Designing a nanobody against a DUF302 domain-containing protein

The starting design is a 122-residue nanobody (VHH) that has no reliably predicted position on its target, a DUF302 domain-containing protein. All structures and binding changes here are computed by a model that rates each variant's interface, and none is measured.

Target sequence: MKVSLSTTREKTTLAPTQLLIFGNPKVGTPLMKCGRTVAIDLPQKLLVWQNSEGTTSVAYNDPVYLGKRHQLSQACNALLKKVAGVLEAIALDAIR

Starting nanobody: QVQLQESGGGLVQAGGSLRLSCAASGSISKNSPFGWYRQAPGKEREFVATISFGGRANYADSVKGRFTISRDNAKNTVYLQMNSLKPEDTAVYYCAVKLLWSFPTVEITRYWGQGTQVTVSS

The two are predicted to dock like this:
């Protein structure tokens, strides 16, 4: 799902910014079993924008941060690492 | 913020050599690979070579054995040595870098140089 996050209001403008929202229940459900509150940060999302110089930036929550934020057990670290790899791959493809 | 400036392009006869340079200004992290890309008129920009901070290089098949990418981390400068040049190497050559920040937010930004023209006459 792609959501455009730009506004054009007098004296308050935001350069075009896109939020890519995507989820996989086969990953999201196990994460919620690790710690239910992680659901507030799901589905995963990538922010994509272009600055005034034409450079492209992508940002997303670091899965290590999500694990710490929601106090997920160490047993879930392998799952968080898998999520990190998937997010990185999508991010690199988005800036192609 | 990073700015990239290419230099070293020009006109050269087939079989000749050129050395391109790309000077980066700004903060460069150890995770930031540099790359060279090229774009011929009417064609899409294509990958030429990349080099990691540690010096590991990768090349497009069309340039393997003829081009060498290198970097001087102290000067924040990347080089492309182009030997045995062919007319099909004619293009604008662009330097690029991907900057990566992490924790708590992973952020990736790609920066491009302005390009330098390479023309290989037959």
């Amino acid at each position: 799902m792609k959501v455009s996050l730009s506004t054009t209001r007098e004296k308050t403008t935001l350069a075009p910014t896109q939020l890519l929202i995507f989820g996989n229940p086969k990953v999201g459900t196990p994460l919620m079993k690790c710690g239910r509150t992680v659901a507030i940060d799901l589905p995963q999302k990538l922010l994509v924008w272009q600055n005034s110089e034409g450079t492209t930036s992508v940002a997303y929550n670091d899965p290590v941060y999500l694990g710490k934020r929601h106090q997920l057990s160490q047993a879930c670290n392998a799952l968080l690492k898998k999520v990190a790899g998937v997010l990185e791959a999508i991010a690199l493809d988005a800036i192609r | 913020q990073v700015q990239l400036q290419e230099s070293g392009g020009g006109l050269v006869q087939a079989g000749g050599s050129l050395r391109l340079s790309c000077a980066a200004s700004g903060s460069i992290s150890k995770n930031s690979p540099f790359g060279w890309y090229r774009q011929a008129p009417g064609k899409e920009r294509e990958f030429v070579a990349t080099i990691s901070f540690g010096g590991r290089a990768n090349y497009a098949d069309s340039v393997k054995g003829r081009f060498t990418i290198s970097r001087d981390n102290a000067k924040n400068t990347v080089y492309l040595q182009m030997n045995s040049l062919k007319p099909e190497d004619t293009a604008v050559y662009y330097c690029a870098v991907k900057l990566l920040w992490s924790f708590p937010t992973v952020e990736i930004t790609r920066y491009w140089g302005q390009g330098t023209q390479v023309t290989v006459s037959s």

Residues are numbered sequentially along each chain, without an antibody numbering scheme. Each design is made from the parent, meaning the best design so far.

1. Problem: Does K to F at position 98, in the CDR3 loop, make the nanobody a weaker binder? Solution: Not weaker; it is predicted to be stronger, in fact. The model now places the nanobody on the target, with F98 against the target's helix residues L92 and I95. This hydrophobic patch probably suits an aromatic ring better than a charged lysine. This design becomes the parent.

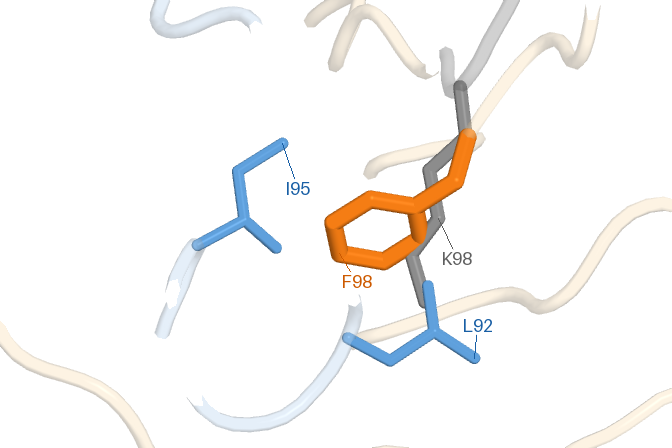
K to F at position 98, with the old side chain gray, the new one orange and target residues L92 and I95 blue. Dashes in these pictures mark polar contacts in a single prediction; the description keeps to bonds found in a majority of the models.

2. Problem: With F to K at position 103 and V to G at position 106, both in CDR3, does the design retain less affinity than the parent? Solution: Yes, its predicted affinity is far lower. In the parent, F103 rests on target V64, Y65 and K68, while V106 pairs its backbone with target Y60 and lies against Y60 and D62. The mutant has no dependable placement. Losing hydrophobic packing is a plausible cause, but neither mutation can be blamed alone. The parent stays.

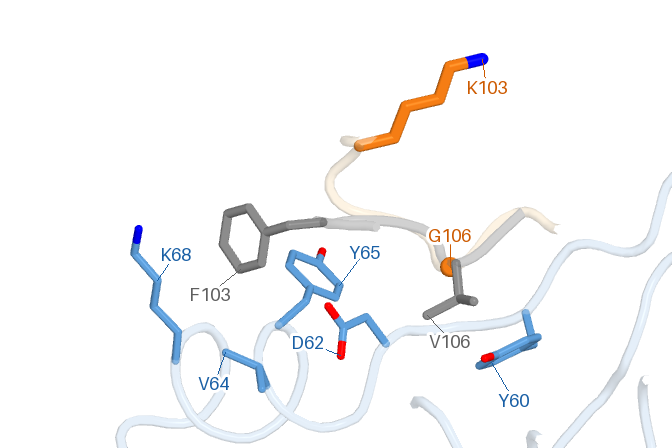
F to K at position 103 and V to G at position 106, with target Y60, D62, V64, Y65 and K68.

3. Problem: Is binding worse or better with R to H at position 110, in CDR3? Solution: Worse, the model predicts. R110 pairs its backbone with target T56, lies against target I95 and hydrogen-bonds to the I95 backbone. With histidine, the nanobody's position becomes uncertain, perhaps because the shorter side chain lacks arginine's reach. The mutation is dropped.

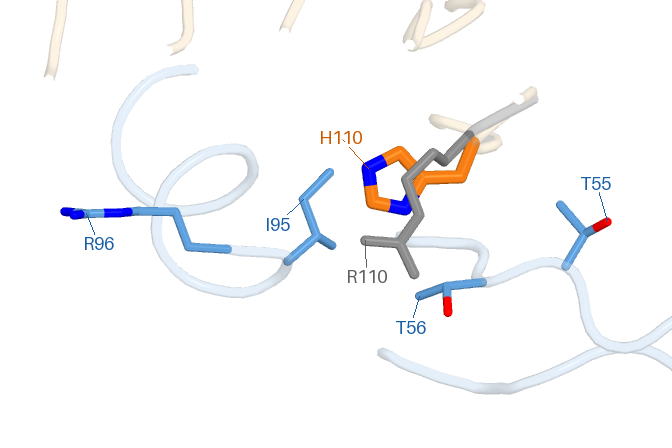
R to H at position 110, with target T55, T56, I95 and R96.

4. Problem: Does F to G at position 103 represent an improvement in binding? Solution: Yes, a predicted improvement. The ring's packing on target V64, Y65 and K68 disappears, and glycine only grazes target D62, but the nanobody's Y111 gains contact with target T55. Glycine's backbone freedom may let the loop settle in a way that outweighs the lost packing. G103 is carried forward.

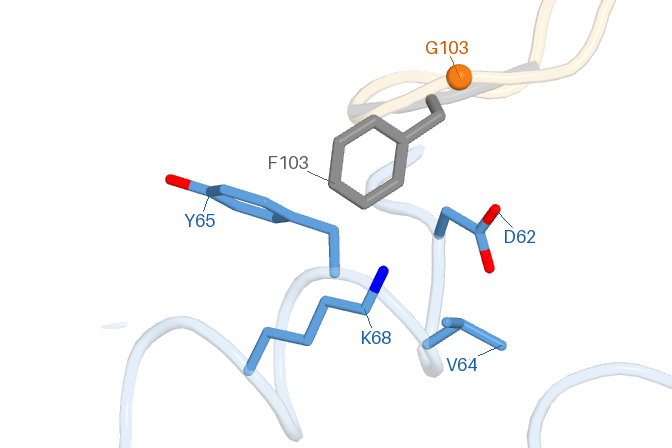
F to G at position 103, with target D62, V64, Y65 and K68.

5. Problem: Would you expect P to R at position 104, in CDR3, to destabilise the complex? Solution: Yes, the modelled complex is likely destabilised. Both residues make a backbone hydrogen bond with target D62 and rest on target Y65, so the contacts do not explain the loss. The parent keeps proline.

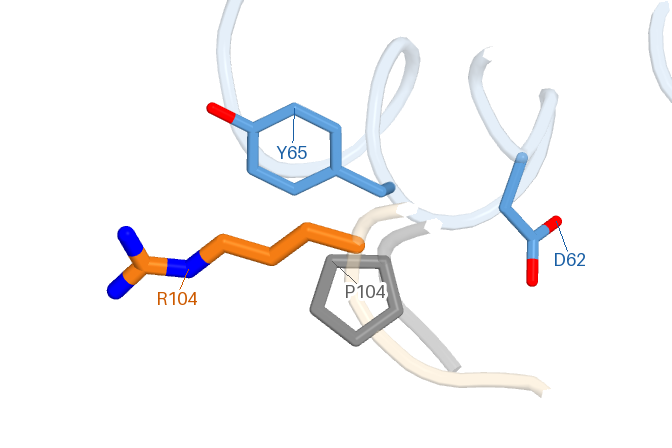
P to R at position 104, with target D62 and Y65.

6. Problem: Might S to R at position 102, in CDR3, make this a weaker binder? Solution: No, predicted binding is stronger. Serine has no consistent contact with the target, whereas arginine forms a salt bridge with E88 on the target's helix. Its length and positive charge appear well matched to an acidic group beyond serine's reach. R102 joins the parent.

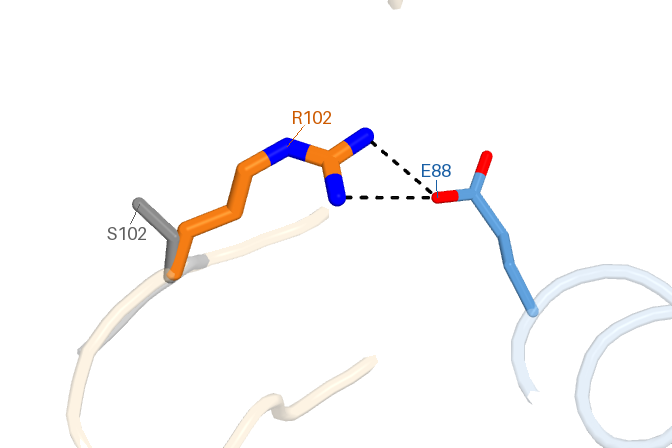
S to R at position 102, with target E88.

7. Problem: Does the design with G to L at position 103 retain less affinity than the parent? Solution: Yes, it is predicted to retain far less. Glycine only brushes target D62, yet with leucine the model no longer settles on a binding arrangement. Since glycine also outperforms phenylalanine, its value probably lies in the loop shape it allows. Glycine stays.

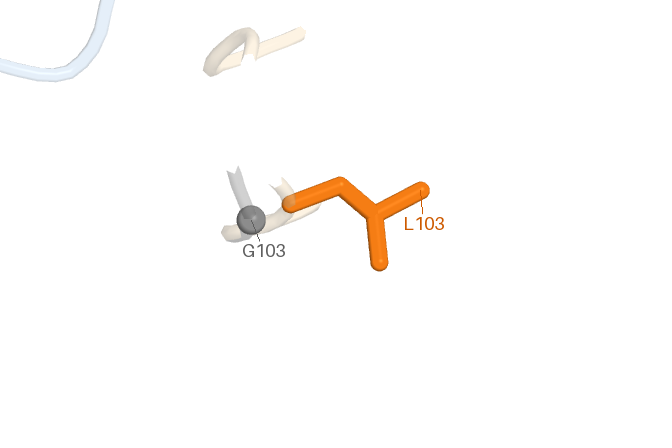
G to L at position 103, with no target residue near enough to be drawn.

8. Problem: Is binding worse or better with V to I at position 106? Solution: Neither; predicted binding is about unchanged. Isoleucine keeps valine's backbone hydrogen bond with target Y60 and its packing against Y60 and D62. Both side chains are branched and hydrophobic, and the extra carbon seems to add nothing useful. The parent keeps valine.

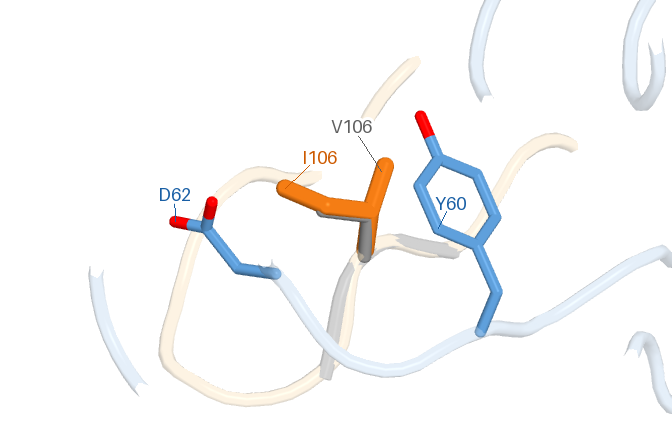
V to I at position 106, with target Y60 and D62.

9. Problem: Does L to M at position 100, in CDR3, improve binding? Solution: No; computed binding is about the same. Methionine lies against target E88 just as leucine does, which suggests that these similarly sized nonpolar side chains do the same job. The parent is unchanged.

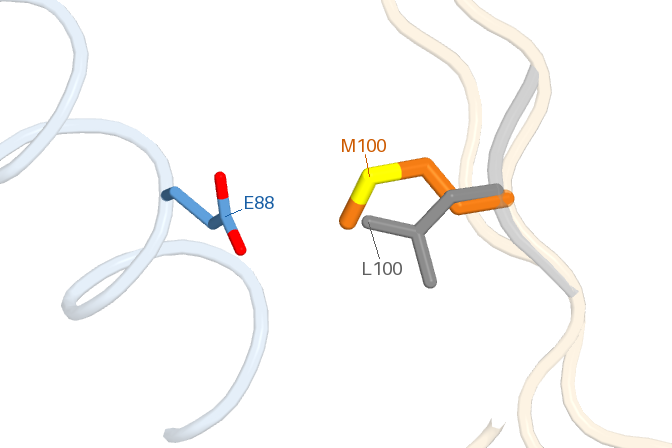
L to M at position 100, with target E88.

10. Problem: Would you expect T to A at position 105, in CDR3, to destabilise the complex? Solution: Yes, the prediction is a less stable complex. Threonine lightly touches target A59 and Y60, and alanine skims Y60, N61 and D62. Elsewhere, nanobody P33 meets target L92 and nanobody R102 gains a salt bridge with target D62, while nanobody Y111 leaves target T55. These scattered shifts suggest that threonine, which favors an extended backbone, helps position the loop. T105 stays.

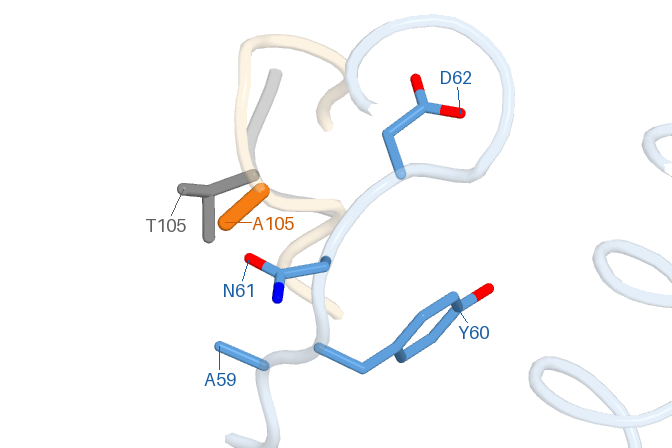
T to A at position 105, with target A59, Y60, N61 and D62.

11. Problem: Does V to W at position 106 make the nanobody a weaker binder? Solution: Yes, a far weaker one in the prediction. Tryptophan keeps valine's contacts with target Y60 and D62, reaches target P63 and A84, and adds a hydrogen bond to D62. Nanobody E107 also gains packing on target A59. The added contacts do not account for the loss, though fitting so large a ring may strain the interface. The mutation is discarded.

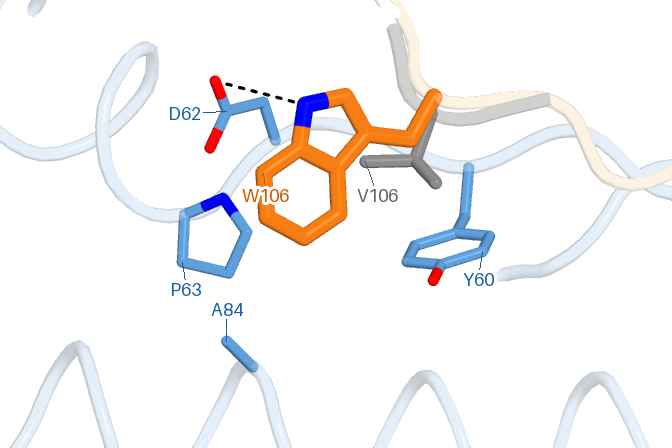
V to W at position 106, with target Y60, D62, P63 and A84.

12. Problem: Does the design with V to F at position 106 retain less affinity than the parent? Solution: Yes, its computed affinity is lower. The contacts with target Y60 and D62 persist, but nanobody L100 loses its packing on target E88. With isoleucine tolerated and tryptophan far worse, the site appears to prefer a compact branched side chain to a ring. Valine stays.

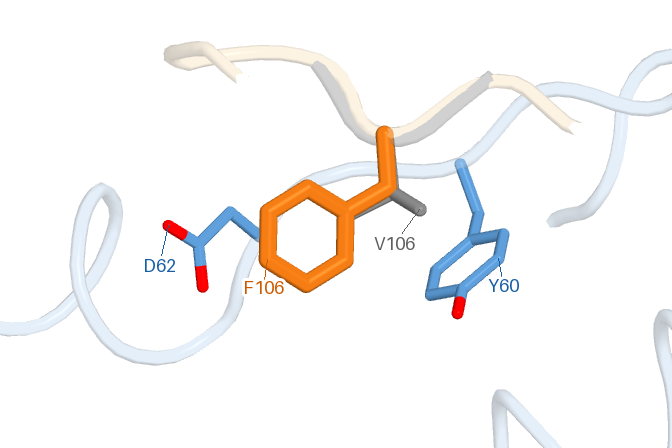
V to F at position 106, with target Y60 and D62.

13. Problem: Is binding worse or better with R to Y at position 110? Solution: It is predicted to be worse. Tyrosine preserves the backbone pairing with target T56 and the packing on target I95. However, arginine's further hydrogen bonds to T56 and the I95 backbone give way to a bond with the backbone of target A91, and nanobody L100 parts from target E88. Like histidine, tyrosine probably cannot reproduce arginine's long, flexible hydrogen bonding. R110 stays.

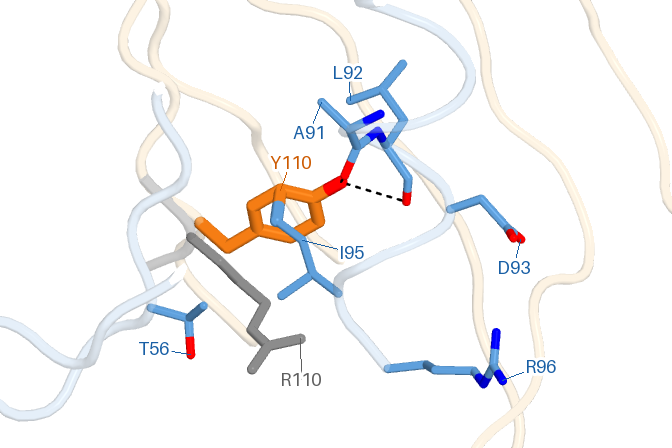
R to Y at position 110, with target T56, A91, L92, D93, I95 and R96.

14. Problem: Does G to K at position 103 represent an improvement in binding? Solution: No, a large predicted regression. Lysine turns glycine's faint contact with target D62 into a salt bridge, and nanobody P33 meets target L92. Meanwhile, nanobody R102 loses its salt bridge with target E88, and nanobody Y111 loses target T55. The loop seems to rearrange at the expense of more useful contacts. The parent keeps glycine.

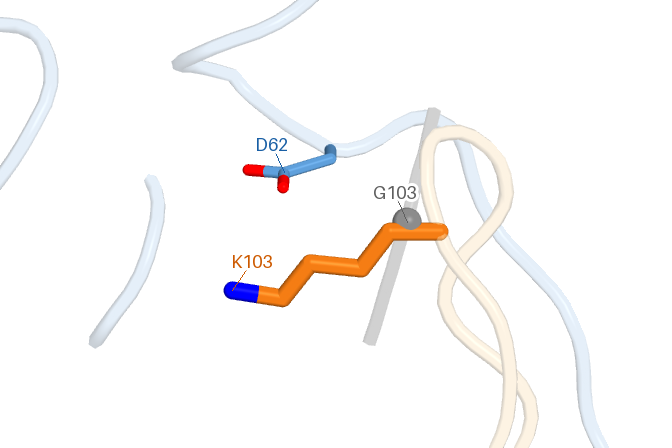
G to K at position 103, with target D62.

15. Problem: Would you expect L to F at position 100 with E to I at position 107, both in CDR3, to destabilise the complex? Solution: No, the modelled complex is likely stabilised. F100 keeps leucine's contact with target E88 and extends to target L92. E107 only grazes target V58 and A59, and I107 touches these plus W49 and S57 just as lightly. Wider packing on the helix or removal of a charge beside a largely nonpolar surface could help, but the effects cannot be separated. Both mutations are carried forward.

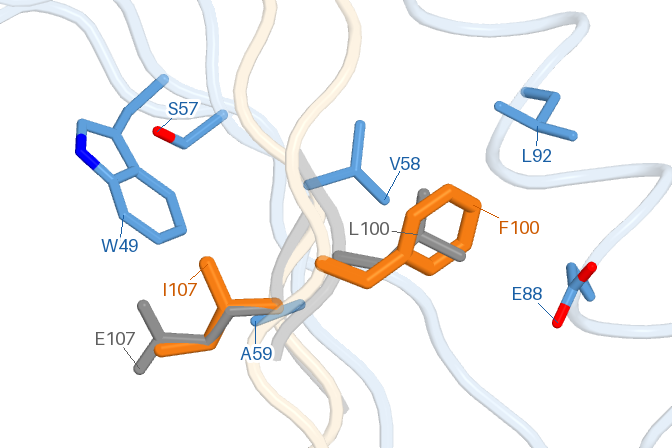
L to F at position 100 and E to I at position 107, with target W49, S57, V58, A59, E88 and L92.

16. Problem: Might T to N at position 105 with I to M at position 107 make this a weaker binder? Solution: Yes, it is predicted to be weaker. Asparagine shifts threonine's light contacts from target A59 and Y60 to Y60, N61 and D62. Methionine packs against target W49 and A59, which isoleucine only brushes. Both mutations remove beta-branched residues that favor a strand shape, so either could be responsible. Neither is kept.

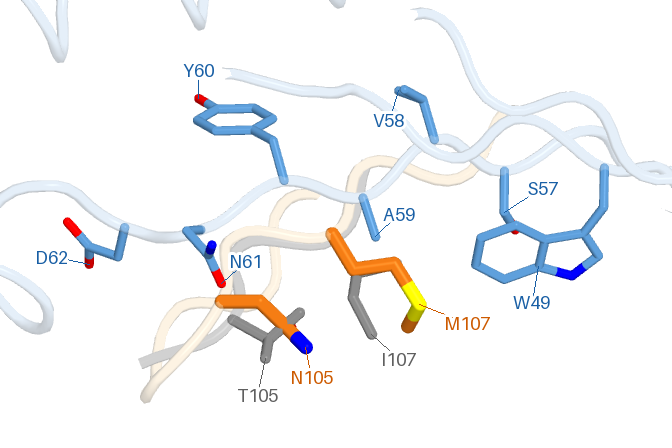
T to N at position 105 and I to M at position 107, with target W49 and S57 through D62.

17. Problem: Does P to R at position 104, made in the current parent, leave the design with less affinity? Solution: No, predicted affinity is about the same. The backbone bond with target D62 and the packing on target Y65 again survive. The same mutation is harmful in design 5, so its effect seems to depend on the surrounding sequence, although the contacts do not show how. Proline stays.

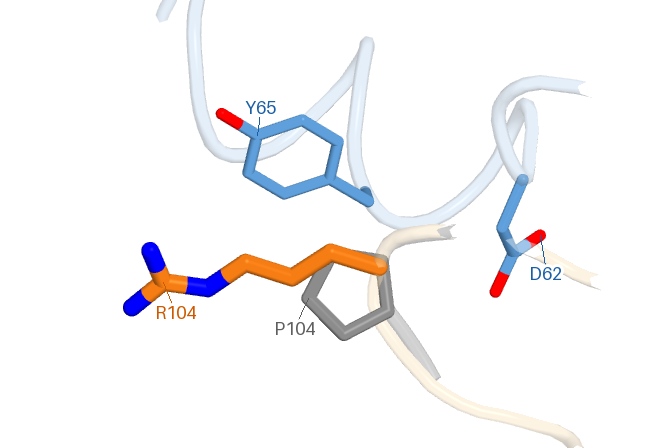
P to R at position 104, with target D62 and Y65.

18. Problem: Is binding worse or better with I to L at position 28 and N to K at position 31, both in CDR1? Solution: Neither; computed binding is essentially unchanged. Neither position touches the target consistently before or after, which probably explains why even an added charge matters little. The parent stands.

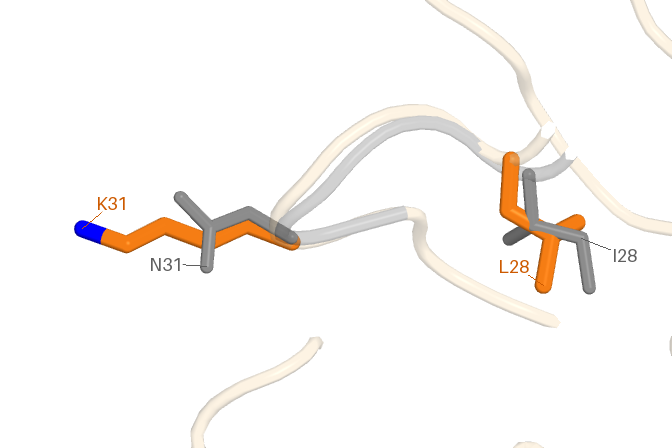
I to L at position 28 and N to K at position 31, with no target residue near enough to be drawn.

The best overall is design 15. It carries K to F at position 98, L to F at position 100, S to R at position 102, F to G at position 103 and E to I at position 107. Its predicted binding is far better than the starting design's, and confidence in its interface is moderate.

Final nanobody: QVQLQESGGGLVQAGGSLRLSCAASGSISKNSPFGWYRQAPGKEREFVATISFGGRANYADSVKGRFTISRDNAKNTVYLQMNSLKPEDTAVYYCAVFLFWRGPTVIITRYWGQGTQVTVSS

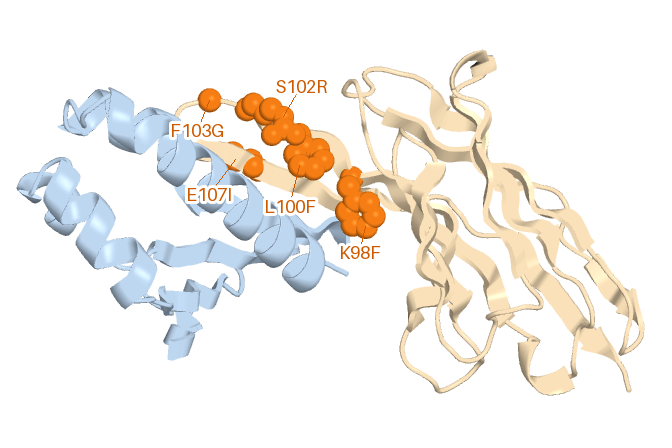
The whole final complex, with the target pale blue, the nanobody pale orange and the side chains that differ from the start as orange spheres.

Against this target, the predictions favor a CDR3 that runs alongside a target strand. Nanobody P104, V106, I108 and R110 make backbone hydrogen bonds with target D62, Y60, V58 and T56, respectively. Nanobody T109, Y111 and W112 extend this seam to target S57, T55 and G54, and the framework's F47 rests on target R96.

Facing the target's helix, the predictions favor hydrophobic side chains over L92 and I95, supplied by nanobody F98 and I108 and by F100, whose benefit is seen only together with I107. They also favor arginine at position 102 to pair with target E88, and at position 110 to hydrogen-bond with target T56 and I95. Within the loop, they prefer glycine at 103, threonine at 105 and valine or isoleucine at 106, with proline the safer choice at 104. The changes to avoid are larger residues at 103 and aromatic rings at 106 or 110, even when they add contacts.